# Reworking an antibody Fv against a CDI immunity protein

The surface this antibody Fv covered was a patchwork: the side of a helix, several neighbouring strands and the loops around them, mixing acidic, basic and nonpolar side chains. It belonged to a CDI immunity protein domain-containing protein from Bacillota.

Target sequence: MMSFEQVIDIFGDYLALDTEMEVCKSRYGYIRVEFHGTGELPGYCSGMVCHTPKELFDLLLSDYESYLEIQRTKGCRNVTEEDKNEIAALCQSHLERWEKGNAR

Starting Fv: VH: QVQLQQPGAELVRPGASVKLSCKASGYNFIYHYMNWFKQRPDQGLEWIGRIIAFDGNTHYNQKFKDKAILTVDRSSSTAYMQLSSLTSEDSAVYYCTRTGPREYSAFSLKYWGQGTSVTVSS VL: DVVMTQTPLSLPVSLGDQASISCRSSQTLLNSRGNNLLHWYLQKPGQSPKLLIYKASNRFSGVPDRFSGSGSGTDFTLKISRVEAEDLGVYFCSQSLQLPFTFGGGTKLEIK

Computed backbone of the complex, before any changes:
Amino acid sequence: MMSFEQVIDIFGDYLALDTEMEVCKSRYGYIRVEFHGTGELPGYCSGMVCHTPKELFDLLLSDYESYLEIQRTKGCRNVTEEDKNEIAALCQSHLERWEKGNAR
Amino acid sequence: QVQLQQPGAELVRPGASVKLSCKASGYNFIYHYMNWFKQRPDQGLEWIGRIIAFDGNTHYNQKFKDKAILTVDRSSSTAYMQLSSLTSEDSAVYYCTRTGPREYSAFSLKYWGQGTSVTVSS
Amino acid sequence: DVVMTQTPLSLPVSLGDQASISCRSSQTLLNSRGNNLLHWYLQKPGQSPKLLIYKASNRFSGVPDRFSGSGSGTDFTLKISRVEAEDLGVYFCSQSLQLPFTFGGGTKLEIK
């Protein structure tokens, strides 16, 4: 079973690029936070608490896919089948590392 | 591809409750907030609240906190809004909506259901 | 709550006219990242609202370039350079900076 830190390592490439979110260690697990608006901590909105490494992996994979979609479309168009295929290809190594790490 | 399916109409009596559904497809339902809006014919859109299936977290417009209850069913990818103690003021079209690919790309409401027309009539 | 005020409430036009719709917020919509969290929607009769412009000035996919958004902070404008019949309907601005999310009262674009 993979640790939280191993999951973060899988997504090290993505986390180095995306400046609109953070993953923070807390006393009670890992928290994914994102910018939303004012009235909270500067630039952050309420986070999603991940209680298991699987929850964190699934969340970060979803975030990475969304990031890649925004980078390819610039928010100006819908995704194409080519975009979906390229995004899936970029995520393939992340999926393989997760699956390999849990084969034990 | 993202689709939000709502029933077209609900006819209900004053004082009753109604539970509106919004069936989602074409995305990972758990990781995105589902928002609900009210639109009366002579008024603009009012945000009721939002819910995310990841942890059941909700945010309500204070105006609606005693009127609406938001729930989700992960297994069917369906969001629900229960409206209670119905009056003629609750007669409206109710939309479920979702933002773009992620929440912090701005809360721009890209995906809308077709709306459920609720009519409260004795 | 952030109050969103649209003007005009009704905008009669002839086809081919330029149209301009104003949206003012009761407080700045500029977030700490330099984005104006102000969006524009068009609702045609019997349809749900459709996104036109997000973050003040960005056209959504499939939106013609005759639509442009501008402004920052508290004052925003939607312009249509040449109105076509398919542009008729009710336009809404909205803010997503803070809860509760709020909408302007709408501007009905209609034929003279």

All structures were computed, and each outcome came from how a structure prediction model scored the interface, with nothing measured. HC and LC denote the binder's heavy and light chains, each numbered sequentially. Every variant was built on and compared with the parent sequence, the best design up to that point.

Variant 1. The substitutions were F to M at HC position 54 (CDR-H2) and R to K at LC position 59 (CDR-L2). The starting Fv had no reliable placement on the target, so neither old residue had known contacts. The pair was inferior by the score. The placement stayed uncertain, leaving no contacts to explain why.

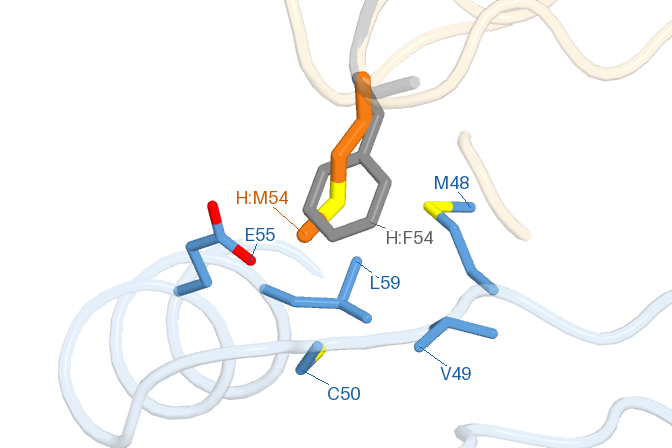
HC F to M at position 54 near target M48, V49 and L59, with the old side chain gray, the new one orange and target residues blue. Each close-up shows one of several predicted models, with close polar atoms joined by dashes; a bond that most other predictions lack is treated as absent in the text.

Variant 2. Y to F at HC position 104 (CDR-H3) came with L to F at LC position 97 (CDR-L3), both without established partners. The score was about level. Removing a hydroxyl and adding a ring left the docking unresolved, and the parent sequence stood.

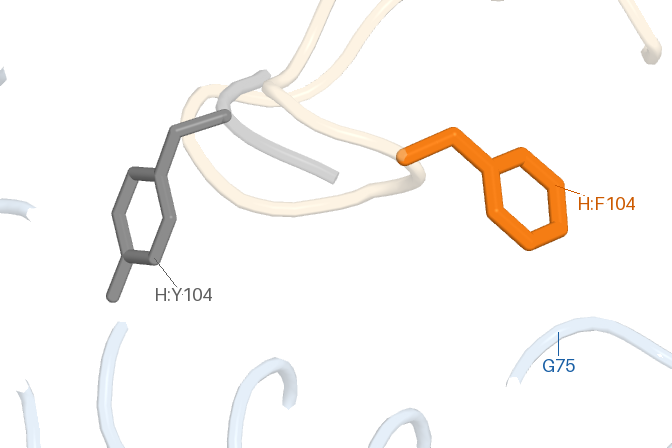
HC Y to F at position 104 near target G75, with the old binder overlaid on the new pose.

Variant 3. Two HC aromatics with undefined contacts became smaller, branched residues: Y to T at position 31 (CDR-H1) and F to I at position 54. By the score this was inferior, and again there was no dependable complex to interpret.

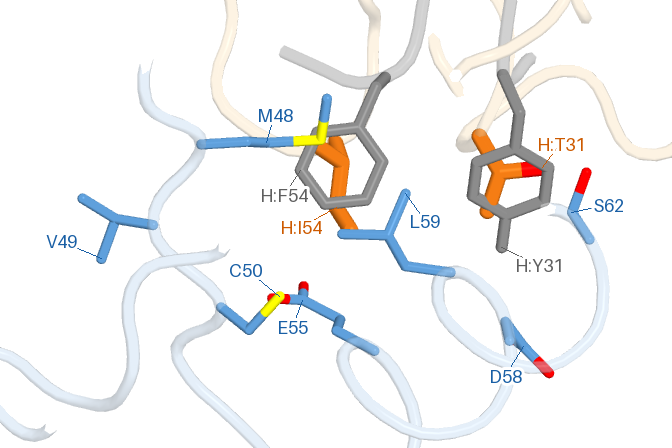
HC Y to T at position 31 and F to I at position 54 near target M48, D58, L59 and S62.

Variant 4. R to M at HC position 102 removed a CDR-H3 charge that had no known partner. This lone substitution scored as inferior. Methionine is long and flexible like arginine but nonpolar, and it did not settle the docking.

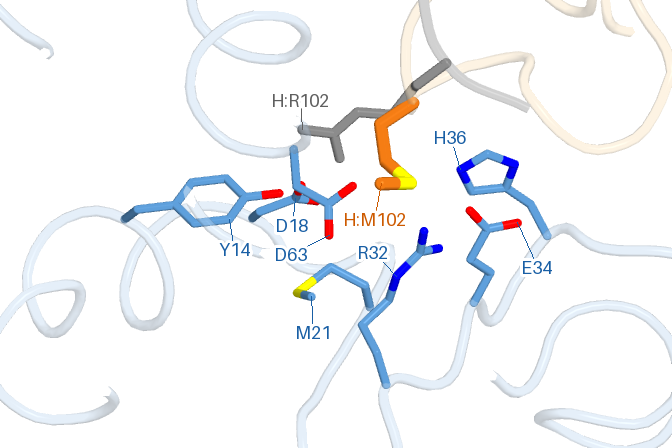
HC R to M at position 102 near target D18, R32, E34 and D63.

Variant 5. F to L at HC position 54 was paired with L to I at LC position 97, where contacts were still unknown. The result was inferior by the score, for reasons the uncertain structure could not reveal.

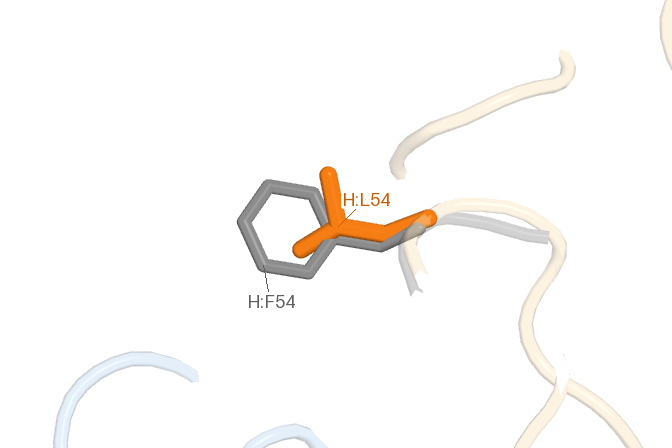
HC F to L at position 54, with the old binder overlaid on the new pose and no target residue close enough to draw.

Variant 6. The substitutions were H to K at HC position 32 (CDR-H1) and Y to Q at LC position 54 (framework), neither old residue having a defined partner. Far superior by the score, this became the parent sequence. A credible complex appeared, with HC K32 hydrogen-bonded to target S66 in the helix. LC Q54 lay against target G75 and hydrogen-bonded to its backbone. These separate polar anchors may have fixed the orientation, though their shares could not be separated.

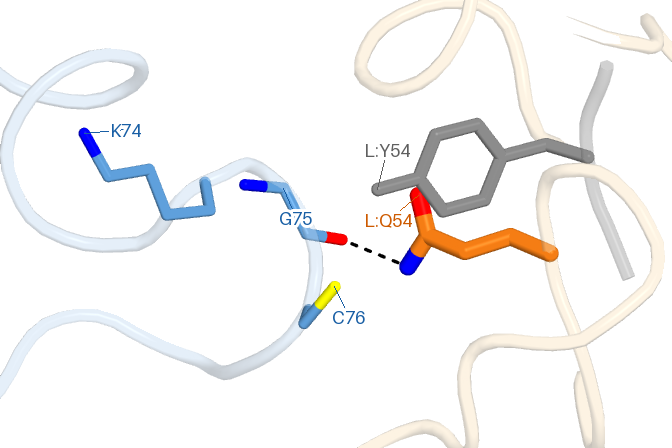
LC Y to Q at position 54 near target K74, G75 and C76.

Variant 7. F to L at HC position 54 was combined with F to P at LC position 101 (CDR-L3). The HC ring had rested on target M48, while the LC ring had no consistent target contact. The score was far inferior, and the model could no longer place the Fv reliably. Lost packing or a proline-distorted loop could have been responsible.

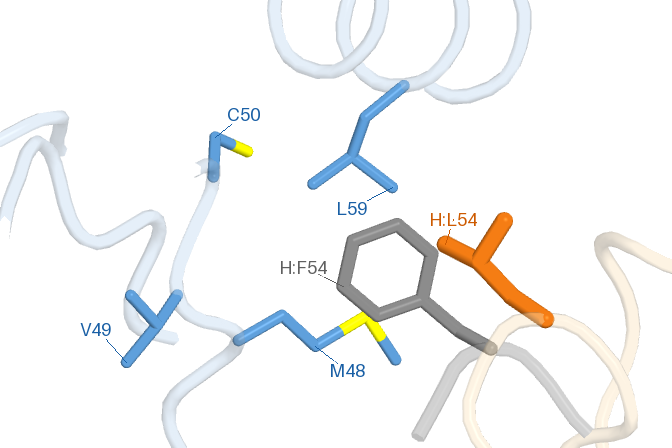
HC F to L at position 54 near target M48, V49 and L59.

Variant 8. Y to T at HC position 31 accompanied R to Y at LC position 33 (CDR-L1). The tyrosine had covered target D58, L59 and S62, and the arginine had formed a salt bridge with target E20 and a hydrogen bond to T19. The score marked the variant as inferior. In a shifted pose, HC T31 hydrogen-bonded to target S62 but no longer reached D58, and LC Y33 only grazed the target. Losing the charge pair or the ring's coverage probably outweighed the new bond.

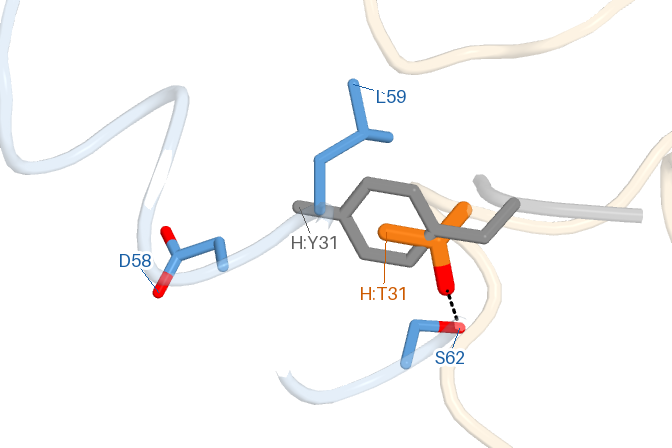
HC Y to T at position 31 near target D58, L59 and S62.

Variant 9. I to L at HC position 52 (CDR-H2) and S to A at LC position 96 (CDR-L3) altered residues that had leaned on target M48 and brushed target H36, respectively. This proved far inferior by the score, and the defined pose vanished. Such modest contacts did not explain the drop, so loop shape may have been involved.

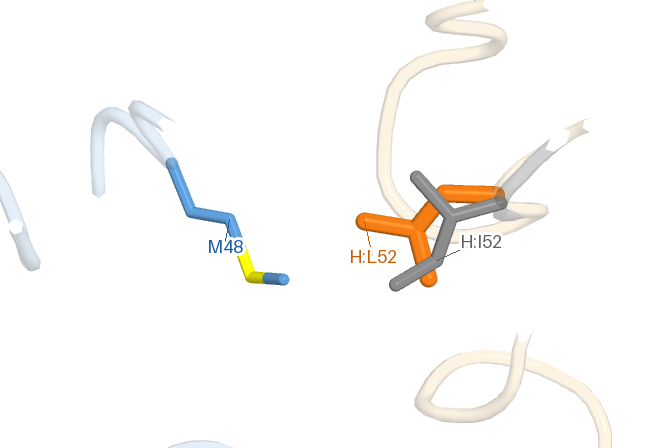
HC I to L at position 52 near target M48.

Variant 10. CDR-H3 received G to Y at HC position 100 and R to Q at HC position 102. The glycine had no stable contact, while the arginine had formed a salt bridge with target D18 but sat near the like-charged target R32. The pair was superior by the score and was carried forward. HC Y100 packed against target S66 and I70, taking over from HC P101, and hydrogen-bonded to target E69. HC Q102 bonded to the backbone of target D63. Better helix coverage and less repulsion were both plausible, although removing the charge alone had not helped in variant 4.

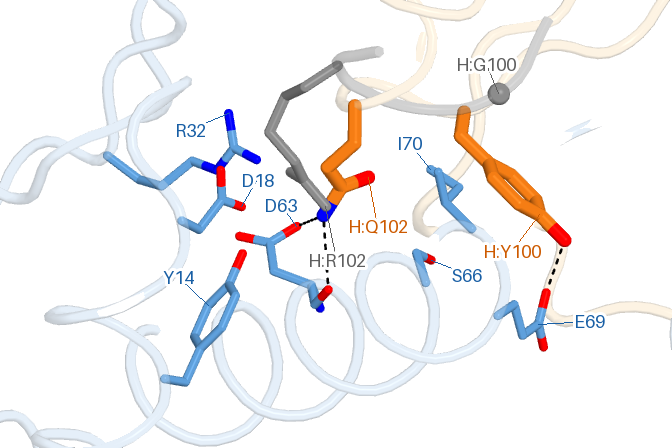
HC G to Y at position 100 and R to Q at position 102 near target D18, R32, D63, S66, E69 and I70.

Variant 11. Also in CDR-H3, E to S at HC position 103 joined Y to Q at HC position 111. The glutamate had skimmed target I70, and the tyrosine had hydrogen-bonded to target N78. A superior score made this the parent sequence. HC S103 and Q111 only brushed target E34 and N78, respectively, so new contacts did not explain the gain. Removing an acid near target E34 may have helped.

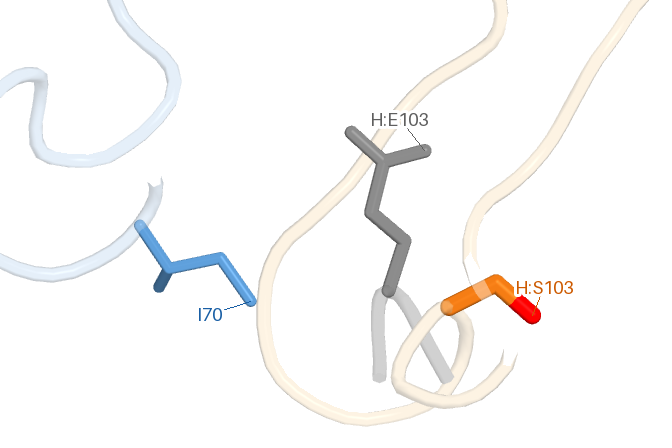
HC E to S at position 103 near target I70.

Variant 12. P to I at HC position 101 replaced a CDR-H3 proline that had rested on target M48. By the score it was far superior, and it was kept. The isoleucine packed against both target M48 and R32, and the pose shifted. HC S103 gained a hydrogen bond to target E34 and HC Y104 one to target D18, although some contacts elsewhere were lost. The larger nonpolar side chain probably fitted the strands better, while releasing proline's backbone constraint may have let the loop settle.

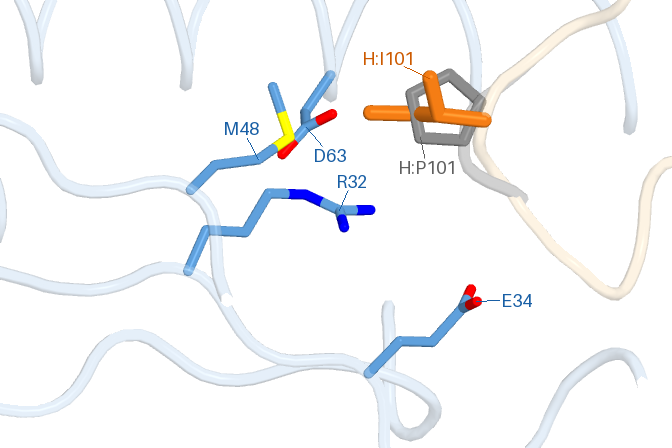
HC P to I at position 101 near target R32, E34, M48 and D63.

Variant 13. F to Y at HC position 54 added a hydroxyl to the ring lying on target M48 and V49. The score was essentially unchanged, as was the parent sequence. Tyrosine kept the M48 contact and exchanged packing on V49 for a hydrogen bond to its backbone, apparently an even trade.

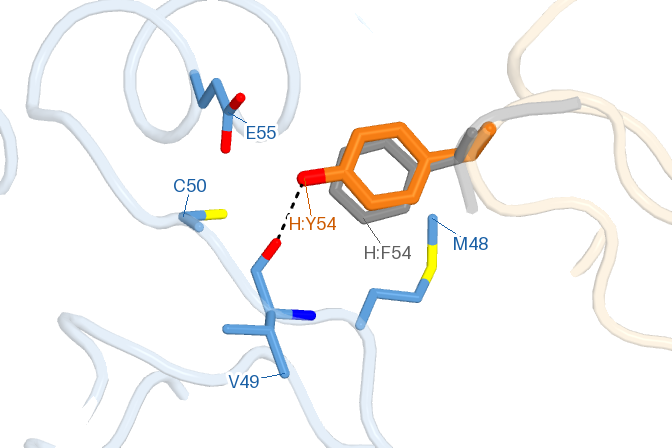
HC F to Y at position 54 near target M48, V49, C50 and E55.

Variant 14. The HC substitutions were I to T at position 52 and F to L at position 54. The isoleucine had only grazed target M48, whereas the ring had covered M48 and V49. The outcome was far inferior by the score, with no trustworthy pose. Every variant lacking a ring at HC position 54 had now fared worse, suggesting that the ring mattered, though each had carried a second substitution.

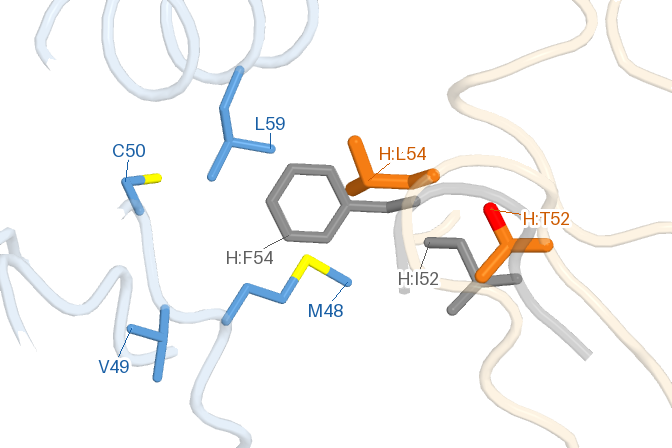
HC I to T at position 52 and F to L at position 54 near target M48, V49 and L59.

Variant 15. F to L at HC position 107 (CDR-H3) came with F to Y at LC position 60 (CDR-L2). The HC ring had contacted target T38, and the LC ring target C76 and R77. The score was comparable, so neither was adopted. HC L107 scarcely reached T38, while LC Y60 kept its packing and added a hydrogen bond to target N78. The effects may have been small or offsetting.

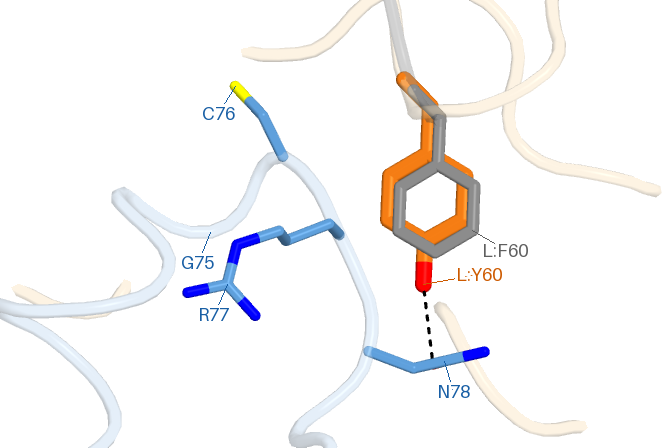
LC F to Y at position 60 near target C76, R77 and N78.

Variant 16. R to L at HC position 50 (CDR-H2) was paired with F to S at HC position 107. The arginine had no lasting target contact, and the phenylalanine had lain against target T38. The score judged this far inferior. Neither new residue held onto the target, and the pose shifted, breaking the hydrogen bonds from HC K32 to target S66 and HC Q102 to target D63. Either old residue may have supported the binder's own loops.

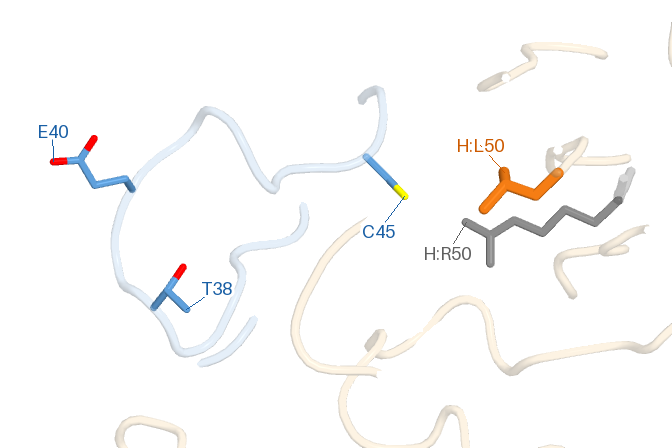
HC R to L at position 50 near target T38, E40 and C45.

Variant 17. The substitutions were F to Y at HC position 107, the contact for target T38, and S to T at LC position 61 (CDR-L2). The serine had packed against target R77 and shared a backbone hydrogen bond with C76. With the score about equal, the parent sequence stayed. LC T61 kept both contacts and added another bond to the C76 backbone, while HC Y107 left T38 and grazed target E34. Both positions seemed to tolerate close relatives.

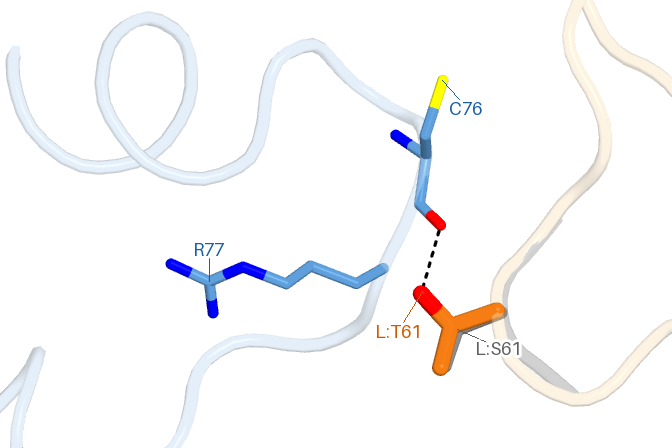
LC S to T at position 61 near target C76 and R77.

Variant 18. F to I at HC position 107 accompanied Q to Y at LC position 54, restoring the original framework residue. The outgoing residues had touched target T38 and G75, respectively. This variant was inferior by the score. HC I107 made no consistent contact. LC Y54 covered target G75 and C76 and hydrogen-bonded to the K74 backbone, but HC K110 lost its contact with G75. Crowding by the tyrosine or loss of the HC ring could have accounted for the decline.

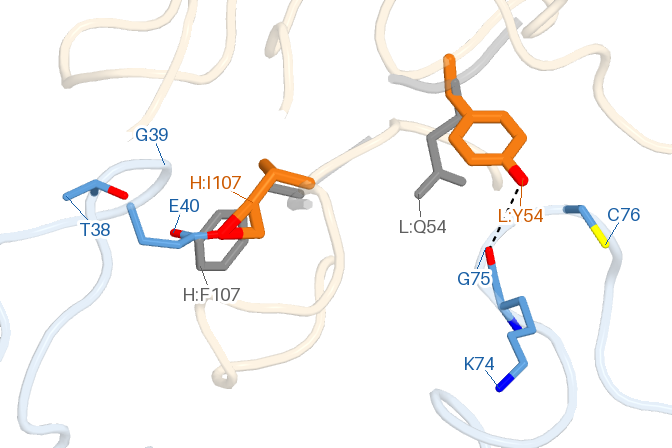
LC Q to Y at position 54 and HC F to I at position 107 near target T38, K74, G75 and C76.

The best design was variant 12, far superior to the start by the score and with a confidently predicted interface. It carried HC K32, Y100, I101, Q102, S103 and Q111, along with LC Q54.

Final Fv: VH: QVQLQQPGAELVRPGASVKLSCKASGYNFIYKYMNWFKQRPDQGLEWIGRIIAFDGNTHYNQKFKDKAILTVDRSSSTAYMQLSSLTSEDSAVYYCTRTYIQSYSAFSLKQWGQGTSVTVSS VL: DVVMTQTPLSLPVSLGDQASISCRSSQTLLNSRGNNLLHWYLQKPGQSPKLLIQKASNRFSGVPDRFSGSGSGTDFTLKISRVEAEDLGVYFCSQSLQLPFTFGGGTKLEIK

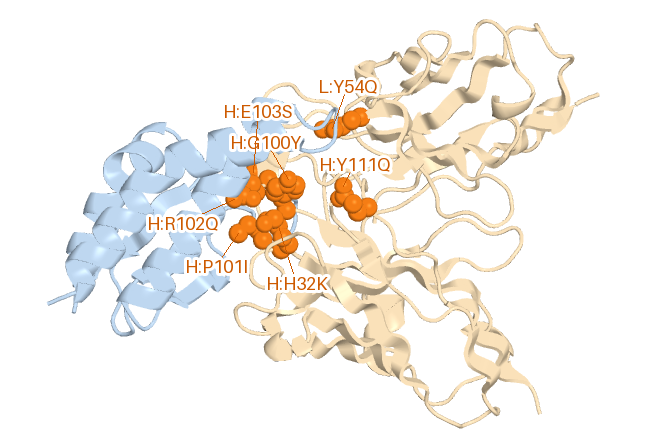
The whole final complex, with the target pale blue, the binder pale orange and side chains that differ from the start as orange spheres.

On the target's strands, the predictions favored nonpolar packing: isoleucine at HC 101 against R32 and M48, the only gain traced to a single substitution, and F or Y at HC 54 over M48. Along the helix, they favored aromatics at HC 31 and 100, with hydrogen bonds from HC K32 and Q102 to target S66 and D63. The target's acidic E34, D18 and E20 were met by a small hydroxyl at HC 103, tyrosine at HC 104 and arginine at LC 33, respectively. Its loop from G75 to N78 suited glutamine at LC 54 and HC 111, a ring at LC 60 and S or T at LC 61.

The predictions argued against removing the rings at HC 31 and 54 or the charge at LC 33, and against disturbing HC 50 and 52, though all of that evidence came from paired substitutions. An extra hydrogen bond at the interface's edge was not enough to improve predicted binding.